# Designing a minibinder against a Pseudomonadota thioesterase

Target thioesterase: MSEWVNTFKGAVLASEYDGATHMNSRMYVSRFDQATWGLLHAIGLTPATMKQQALRVATVRQNYQYLRELRGGELVQIRSGFLAVGEKYFRFLHQMTDAESGALLATADFVAVLASLERNESVPLPPALQEKARRHLVGGDAPPAALPS

Starting binder: RKERSYEEFKEEFYELAERFAESFREGKPLEVDVEFDLDGNDRAEVKISVKDGALSVFIEYLER

Predicted starting complex, target first:
Amino acid sequence: MSEWVNTFKGAVLASEYDGATHMNSRMYVSRFDQATWGLLHAIGLTPATMKQQALRVATVRQNYQYLRELRGGELVQIRSGFLAVGEKYFRFLHQMTDAESGALLATADFVAVLASLERNESVPLPPALQEKARRHLVGGDAPPAALPS
Amino acid sequence: RKERSYEEFKEEFYELAERFAESFREGKPLEVDVEFDLDGNDRAEVKISVKDGALSVFIEYLER
């Protein structure tokens, strides 16, 4: 059993769809950004801890799939988990679903590194952080890069 | 040559993605592979496609 994290649940806000009745990439991206913070929080990377340690998370690759339009007034849920945890990078997946029907609306697949604000370069993931992230590996035992589908 | 901040890139990216959202709604296949020059000798490679009932967006951030 994978340990997905519930990282977002909410309606599309009125301010986000003023005049729009169709797909708006900002609405998807804003939810995925919030889900990213939720996932990072679940493994102990919070704004406070990153500020205290002069760290930031830098996204280096983003792969989005949009399957259905996200319309104003809809209630959506996101669950998130890791696809790979390396020495200096982690890859994680967000799945956005319609909260009422369960239909998959969109996905986001990100690769990120941990960067030192003081050195302005990537740093290794602390072993404790790697361990916490690995508790949330999803999609089975095979890393995507090592075993193509 | 146009260099842009990360925030300017995001706005241009959102505008580009919206145009592809229109193609997605109309069922029209479309594909683009575009580079954006960013401040500090960075760049963003963006690949967007509409096919098989999905809108796919790929972004990779690179140094020159």
């Amino acid at each position: 059993m994978s340990e997905w994290v519930n990282t977002f649940k909410g309606a599309v806000l009125a301010s986000e769809y003023d005049g729009a009745t169709h797909m708006n990439s900002r609405m998807y991206v804003s939810r995925f950004d919030q889900a990213t913070w939720g996932l990072l929080h679940a493994i102990g990377l919070t704004p406070a801890t990153m500020k205290q340690q002069a760290l930031r998370v830098a996204t280096v690759r983003q792969n989005y799939q949009y399957l259905r339009e996200l319309r104003g007034g809809e209630l959506v849920q996101i669950r998130s988990g890791f696809l790979a945890v390396g020495e200096k990078y982690f890859r994680f997946l967000h799945q956005m679903t319609d909260a009422e029907s369960g239909a998959l609306l969109a996905t986001a697949d990100f690769v990120a590194v941990l960067a030192s604000l003081e050195r302005n370069e990537s740093v290794p993931l602390p072993p404790a952080l790697q361990e916490k992230a690995r508790r949330h590996l999803v999609g089975g035992d095979a890393p995507p890069a090592a075993l193509p589908s | 040559r146009k260099e842009r901040s990360y925030e300017e890139f995001k706005e241009e990216f959102y505008e580009l993605a919206e145009r592809f959202a229109e193609s997605f709604r109309e069922g029209k296949p479309l594909e683009v592979d575009v580079e954006f020059d960013l401040d500090g000798n960075d760049r963003a490679e963006v690949k967007i496609s509409v096919k098989d009932g999905a809108l796919s967006v790929f972004i990779e951030y690179l140094e020159r």

All structures and binding outcomes here are computational predictions, and none has been measured.

## 1. Y14→F

Binder Y14, in the helix, rests against target R26 and V29. Does its hydroxyl matter?

Y14→F is predicted to leave binding about the same, so the baseline stays. F14 keeps both contacts and adds target S25, suggesting that the ring does the work.

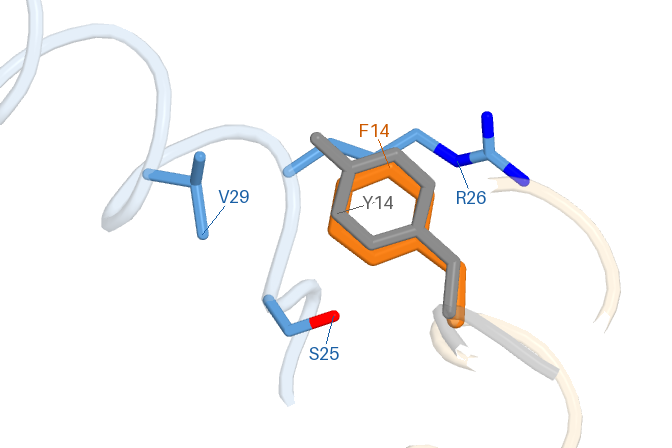
Y14→F, with the old side chain in gray, the new one in orange, and target S25, R26 and V29 in blue. Dashes in these pictures mark polar contacts in a single prediction; the text counts only contacts that most of the models share.

## 2. L55→R

In the binder's third strand, L55 lies against target Y66, and their backbones share a hydrogen bond. What does arginine do here?

It is predicted to weaken binding greatly and is dropped. The mutant cannot be placed reliably on the target, perhaps because a charge is costly to bury beside the aromatic ring.

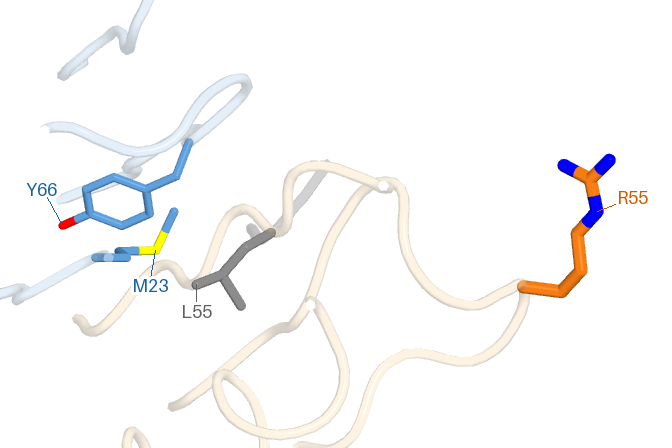
L55→R laid onto the baseline's pose, with target M23 and Y66.

## 3. E11→K + F24→V

Binder E11 forms a salt bridge with target R26, while binder F24 touches target M23 and L67. What follows from reversing the charge and shrinking the ring to valine?

The mutant is predicted to bind worse and is set aside. Neither new residue holds a steady contact, and binder A21 loses target M23. Lost charge pairing, lost packing or both could be responsible.

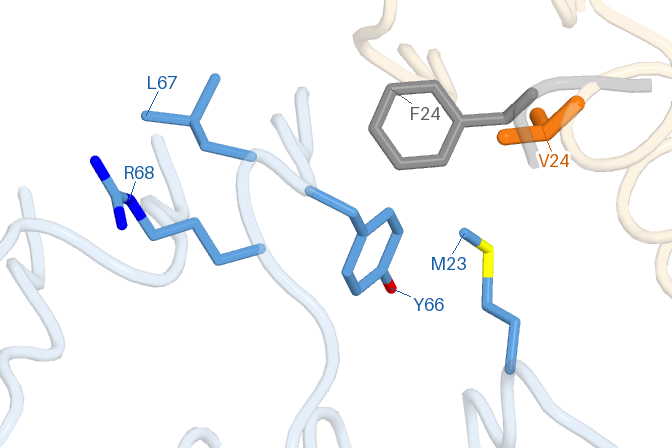
F24→V beside target M23, Y66, L67 and R68.

## 4. R25→S + I59→L

Binder R25 touches target H22 and forms a salt bridge with target E69. Binder I59 meets target Q62 through packing and a backbone hydrogen bond. How do serine and leucine compare?

Together they are predicted to impair binding severely, and the baseline stands. No reliable pose emerges. Serine cannot form the salt bridge, a plausible cause, though neither substitution is isolated.

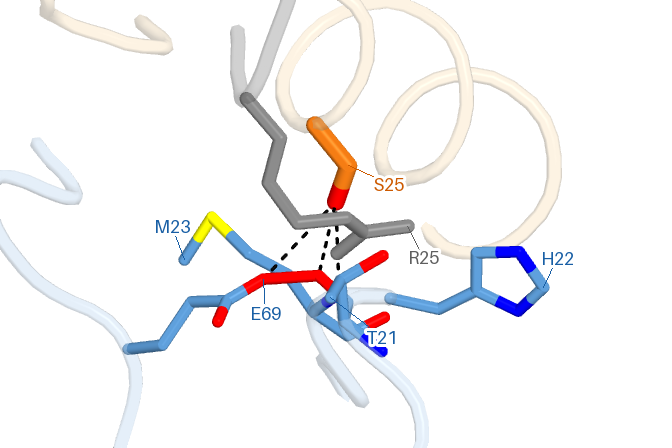
R25→S with target T21, H22, M23 and E69.

## 5. R25→P + V57→A

Binder R25 contacts target H22 and E69. Binder V57 sits against target Y64 and Y66, pairing backbones with the former. What happens with proline and alanine?

The pair is predicted to be highly damaging and is discarded. The binder's placement becomes uncertain. Proline removes a charge and may distort the helix, while alanine probably covers less of the tyrosines.

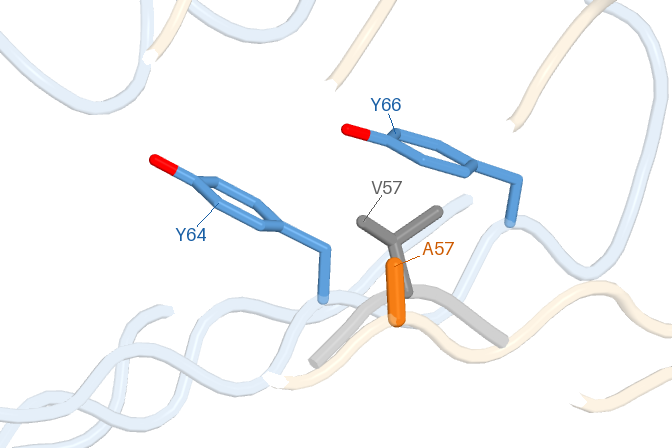
V57→A next to target Y64 and Y66.

## 6. V57→I

What if binder V57, lying against target Y64 and Y66, grows by one carbon?

Isoleucine is predicted to strengthen binding and enters the baseline. It retains both tyrosine contacts and the backbone bond, and binder Y61 gains a hydrogen bond to target Q62. The larger side chain likely fits the aromatic surface more fully while keeping the β-branching that suits a strand.

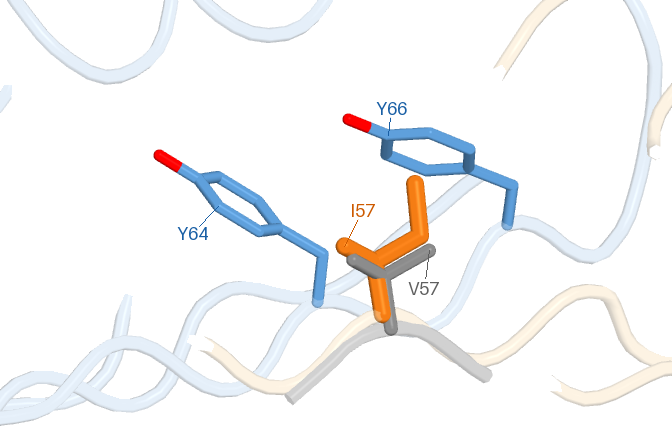
V57→I against target Y64 and Y66.

## 7. Y14→F + A17→L

Binder Y14 now contacts target S25, R26 and V29, whereas binder A17 only grazes that serine. How does a more hydrophobic helix face fare?

This mutant is predicted to bind better and becomes the baseline. L17 settles against target S25, and F14 keeps target R26 and V29. Binder E60 loses target R61, and binder Y61 loses its bond to target Q62. Since Y14→F alone changed little earlier, leucine's longer reach probably supplies the gain.

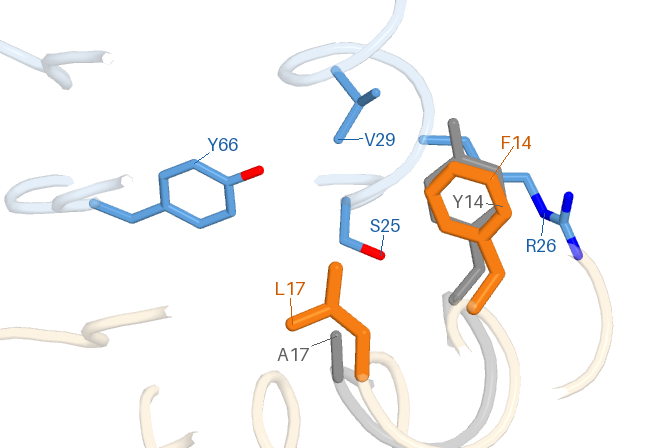
Y14→F + A17→L with target S25, R26, V29 and Y66.

## 8. F24→H + R25→N + I59→L

Binder F24 touches target M23, L67 and R68, binder R25 touches target H22 and E69, and binder I59 pairs with target Q62. What does replacing all three do?

It is predicted to destabilize the complex sharply, so none is kept. H24 merely brushes target Y66, N25 meets target T21 and E69, and L59 preserves isoleucine's contacts. Losing the large helix side chains may outweigh a new salt bridge between binder E18 and target R26.

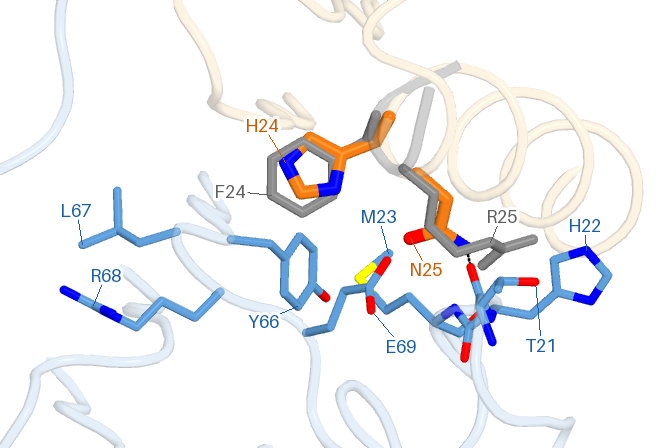
F24→H + R25→N among target T21, H22, M23 and Y66 through E69.

## 9. E18→P + I57→M

Binder E18 hydrogen-bonds to target S25 but lies near the similarly charged target D18. Binder I57 contacts target Y64 and Y66. What is the effect of proline and methionine?

They are predicted to weaken binding, leaving the baseline unchanged. P18 touches target H22, and M57 keeps isoleucine's contacts. Proline may strain the helix, or flexible methionine may cost more to hold in place.

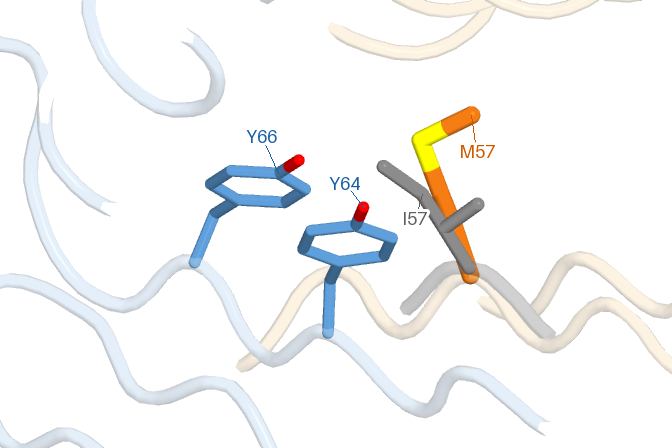
I57→M beside target Y64 and Y66.

## 10. E18→R + A21→I + I59→L

Binder E18 bonds to target S25 near target D18, binder A21 skims target M23, and binder I59 pairs with target Q62. How does this combination fare?

It is predicted to improve binding, and all three substitutions carry forward. I21 nestles against target S25 and Y28, and binder L55 also reaches that tyrosine. R18 just grazes target S25, while L59 retains isoleucine's contacts. Fuller packing and relief of charge repulsion are both plausible, but cannot be separated.

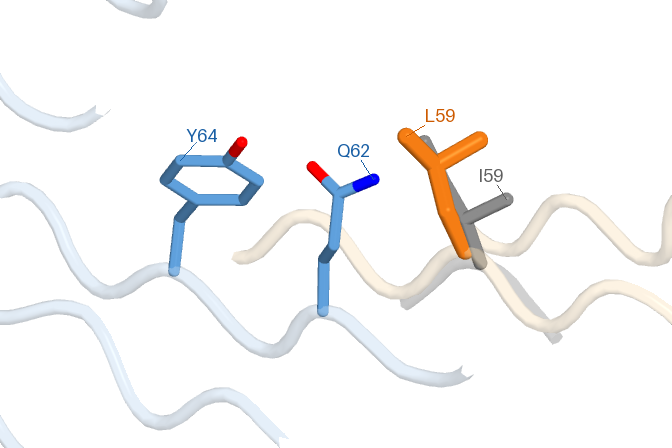
I59→L with target Q62 and Y64.

## 11. E31→R + E63→R

Binder E31 and E63, in the first and third strands, have no lasting target contact. Does their charge matter?

The reversals are predicted to be very damaging and are rejected. R31 stays off the target and R63 skims target N120. Binder I21 and L55 lose target Y28, and binder F24 loses target Y66. Local contacts do not explain these distant losses, though overall charge may contribute.

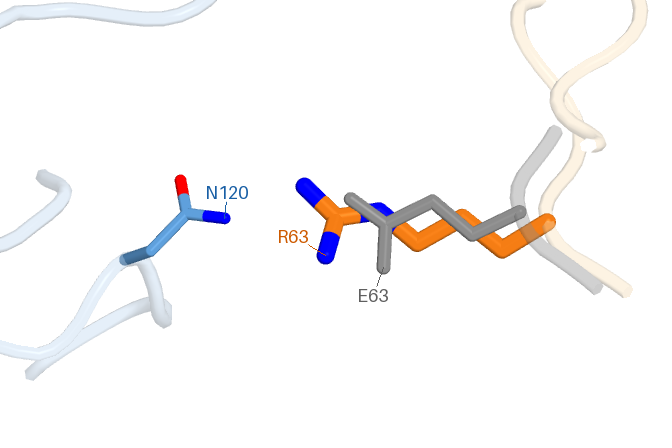
E63→R near target N120.

## 12. F13→L + G53→D

Binder F13, in the helix, lightly touches target V29, and binder G53, in a loop, brushes target Y66 and L67. What comes of changing both?

The mutant is predicted to bind far worse and is dropped. It has no dependable pose. Possibly the phenylalanine supports the binder's fold, or the loop needs glycine's flexibility.

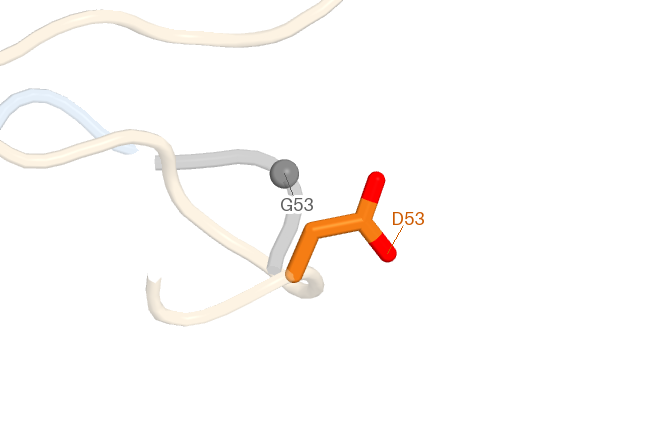
G53→D laid onto the baseline's pose, with no target residue near enough to draw.

## 13. K10→L + E15→P

Binder K10 sits near target R26, another positive charge, while binder E15 has no steady target partner. How do leucine and proline perform in the helix?

The pair is predicted to impair binding and is not kept. L10 grazes target Q62, and P15 makes no stable contact. Binder F14 trades target S25 and R26 for Y64, binder L55 loses target Y28, and binder E7 gains a salt bridge to target R56. The rearrangement suggests a shifted helix, perhaps bent by proline.

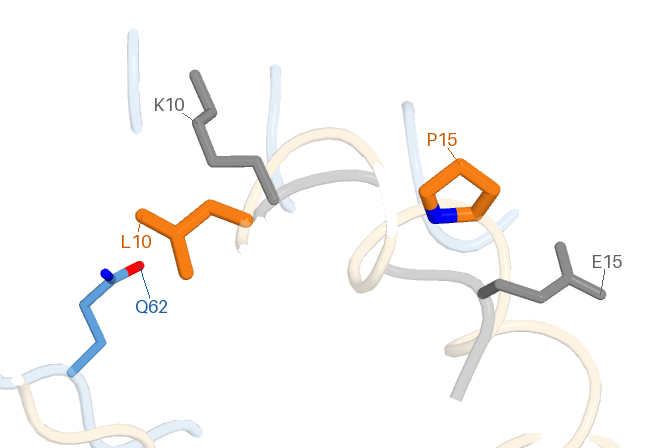
K10→L + E15→P with target Q62, the old binder laid onto the new pose.

## 14. L59→V

Binder L59 lies against target Q62 and bonds to its backbone. What does valine, a common strand residue, do here?

Valine is predicted to destabilize the complex greatly, so leucine stays. The backbone bond survives, but the side-chain packing disappears. Binder I21 and L55 also lose target Y28, and binder F24 loses target Y66. Because isoleucine is also β-branched yet reaches the glutamine, valine is probably too short.

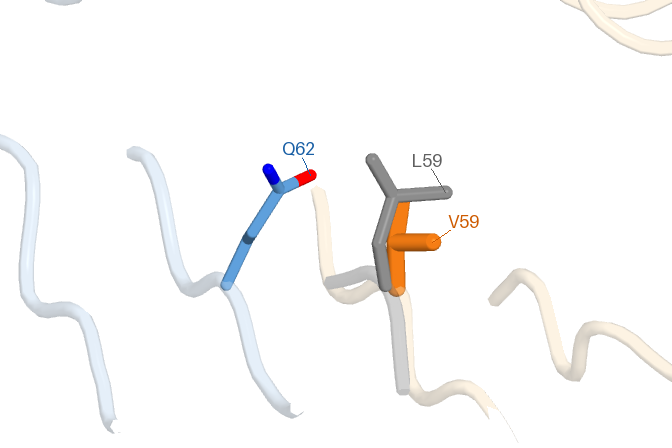
L59→V beside target Q62.

## 15. L17→R

Binder L17 rests on target S25. How does a long, charged side chain compare?

Arginine is predicted to weaken binding drastically, and the baseline holds. No trustworthy pose is found. Burying a positive charge near target R26 may be the difficulty.

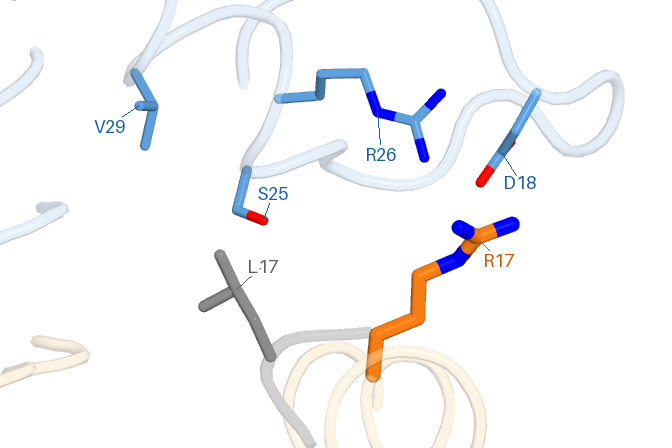
L17→R with target D18, S25, R26 and V29.

## 16. A54→I + L62→T

In the binder's third strand, A54 only skims target Q65, Y66 and L67, and L62 has no steady target contact. What do two β-branched replacements bring?

They are predicted to be advantageous and join the baseline. I54 presses against target L67 and T62 remains off the target, although binder S56 loses its hydrogen bond to target Q65 and binder I57 loses target Y66. The added hydrophobic contact may help, as may both residues' preference for strands.

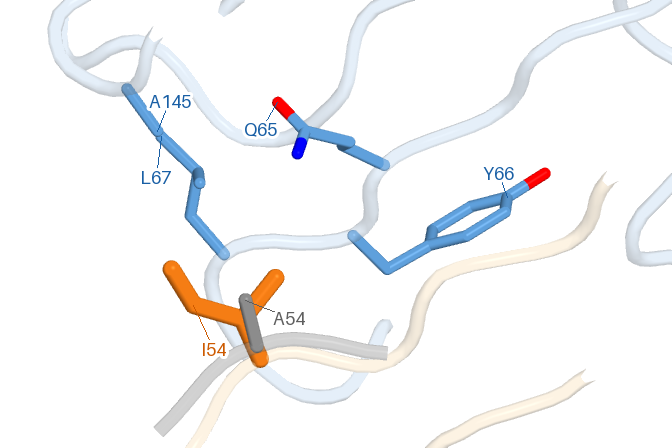
A54→I with target Q65, Y66, L67 and A145.

## 17. E3→I + K47→V

Neither binder E3, in a loop, nor binder K47, in the second strand, consistently touches the target. What if both become hydrophobic?

The mutant is predicted to bind much worse and is discarded. It cannot be positioned with confidence. Interface contacts offer no explanation, though these charges might support the binder's own structure.

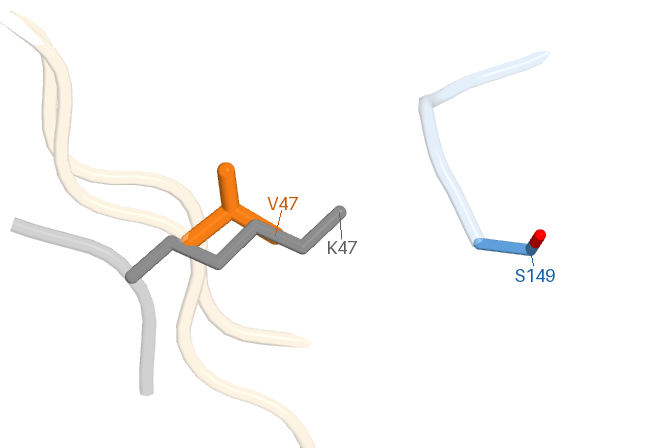
K47→V near target S149.

## What the predictions favor

The best design carries Y14→F + A17→L + E18→R + A21→I + A54→I + V57→I + I59→L + L62→T. It is predicted to bind far better than the start, with a confidently modelled interface.

Final binder: RKERSYEEFKEEFFELLRRFIESFREGKPLEVDVEFDLDGNDRAEVKISVKDGILSIFLEYTER

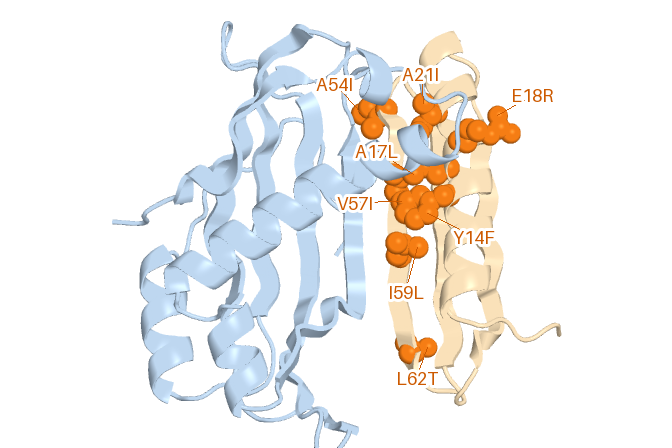
The final complex, with the target in pale blue, the binder in pale orange and the substituted side chains as orange spheres.

The predictions favor a binder strand whose L55, I57, L59 and Y61 pair backbones with target Y66, Y64, Q62 and V60, respectively. These positions suit sizeable hydrophobic or aromatic side chains. Alongside them, binder I54 covers target L67, binder F58 meets target R61 and N63, and binder E60 forms a salt bridge with that arginine.

On the binder's helix, they favor hydrophobic F14, L17 and I21 around target S25, R26, Y28 and V29, with aromatic binder F24 against target Y66, R68 and E69. Complementary charges flank this face: binder E11 pairs with target R26, and binder R25 with target E69.

They disfavor arginine at binder positions 17 and 55, and valine at 59. Combined substitutions also caution, less directly, against helix prolines, shrinking binder F24 or R25, and assuming that residues with little target contact are free to change.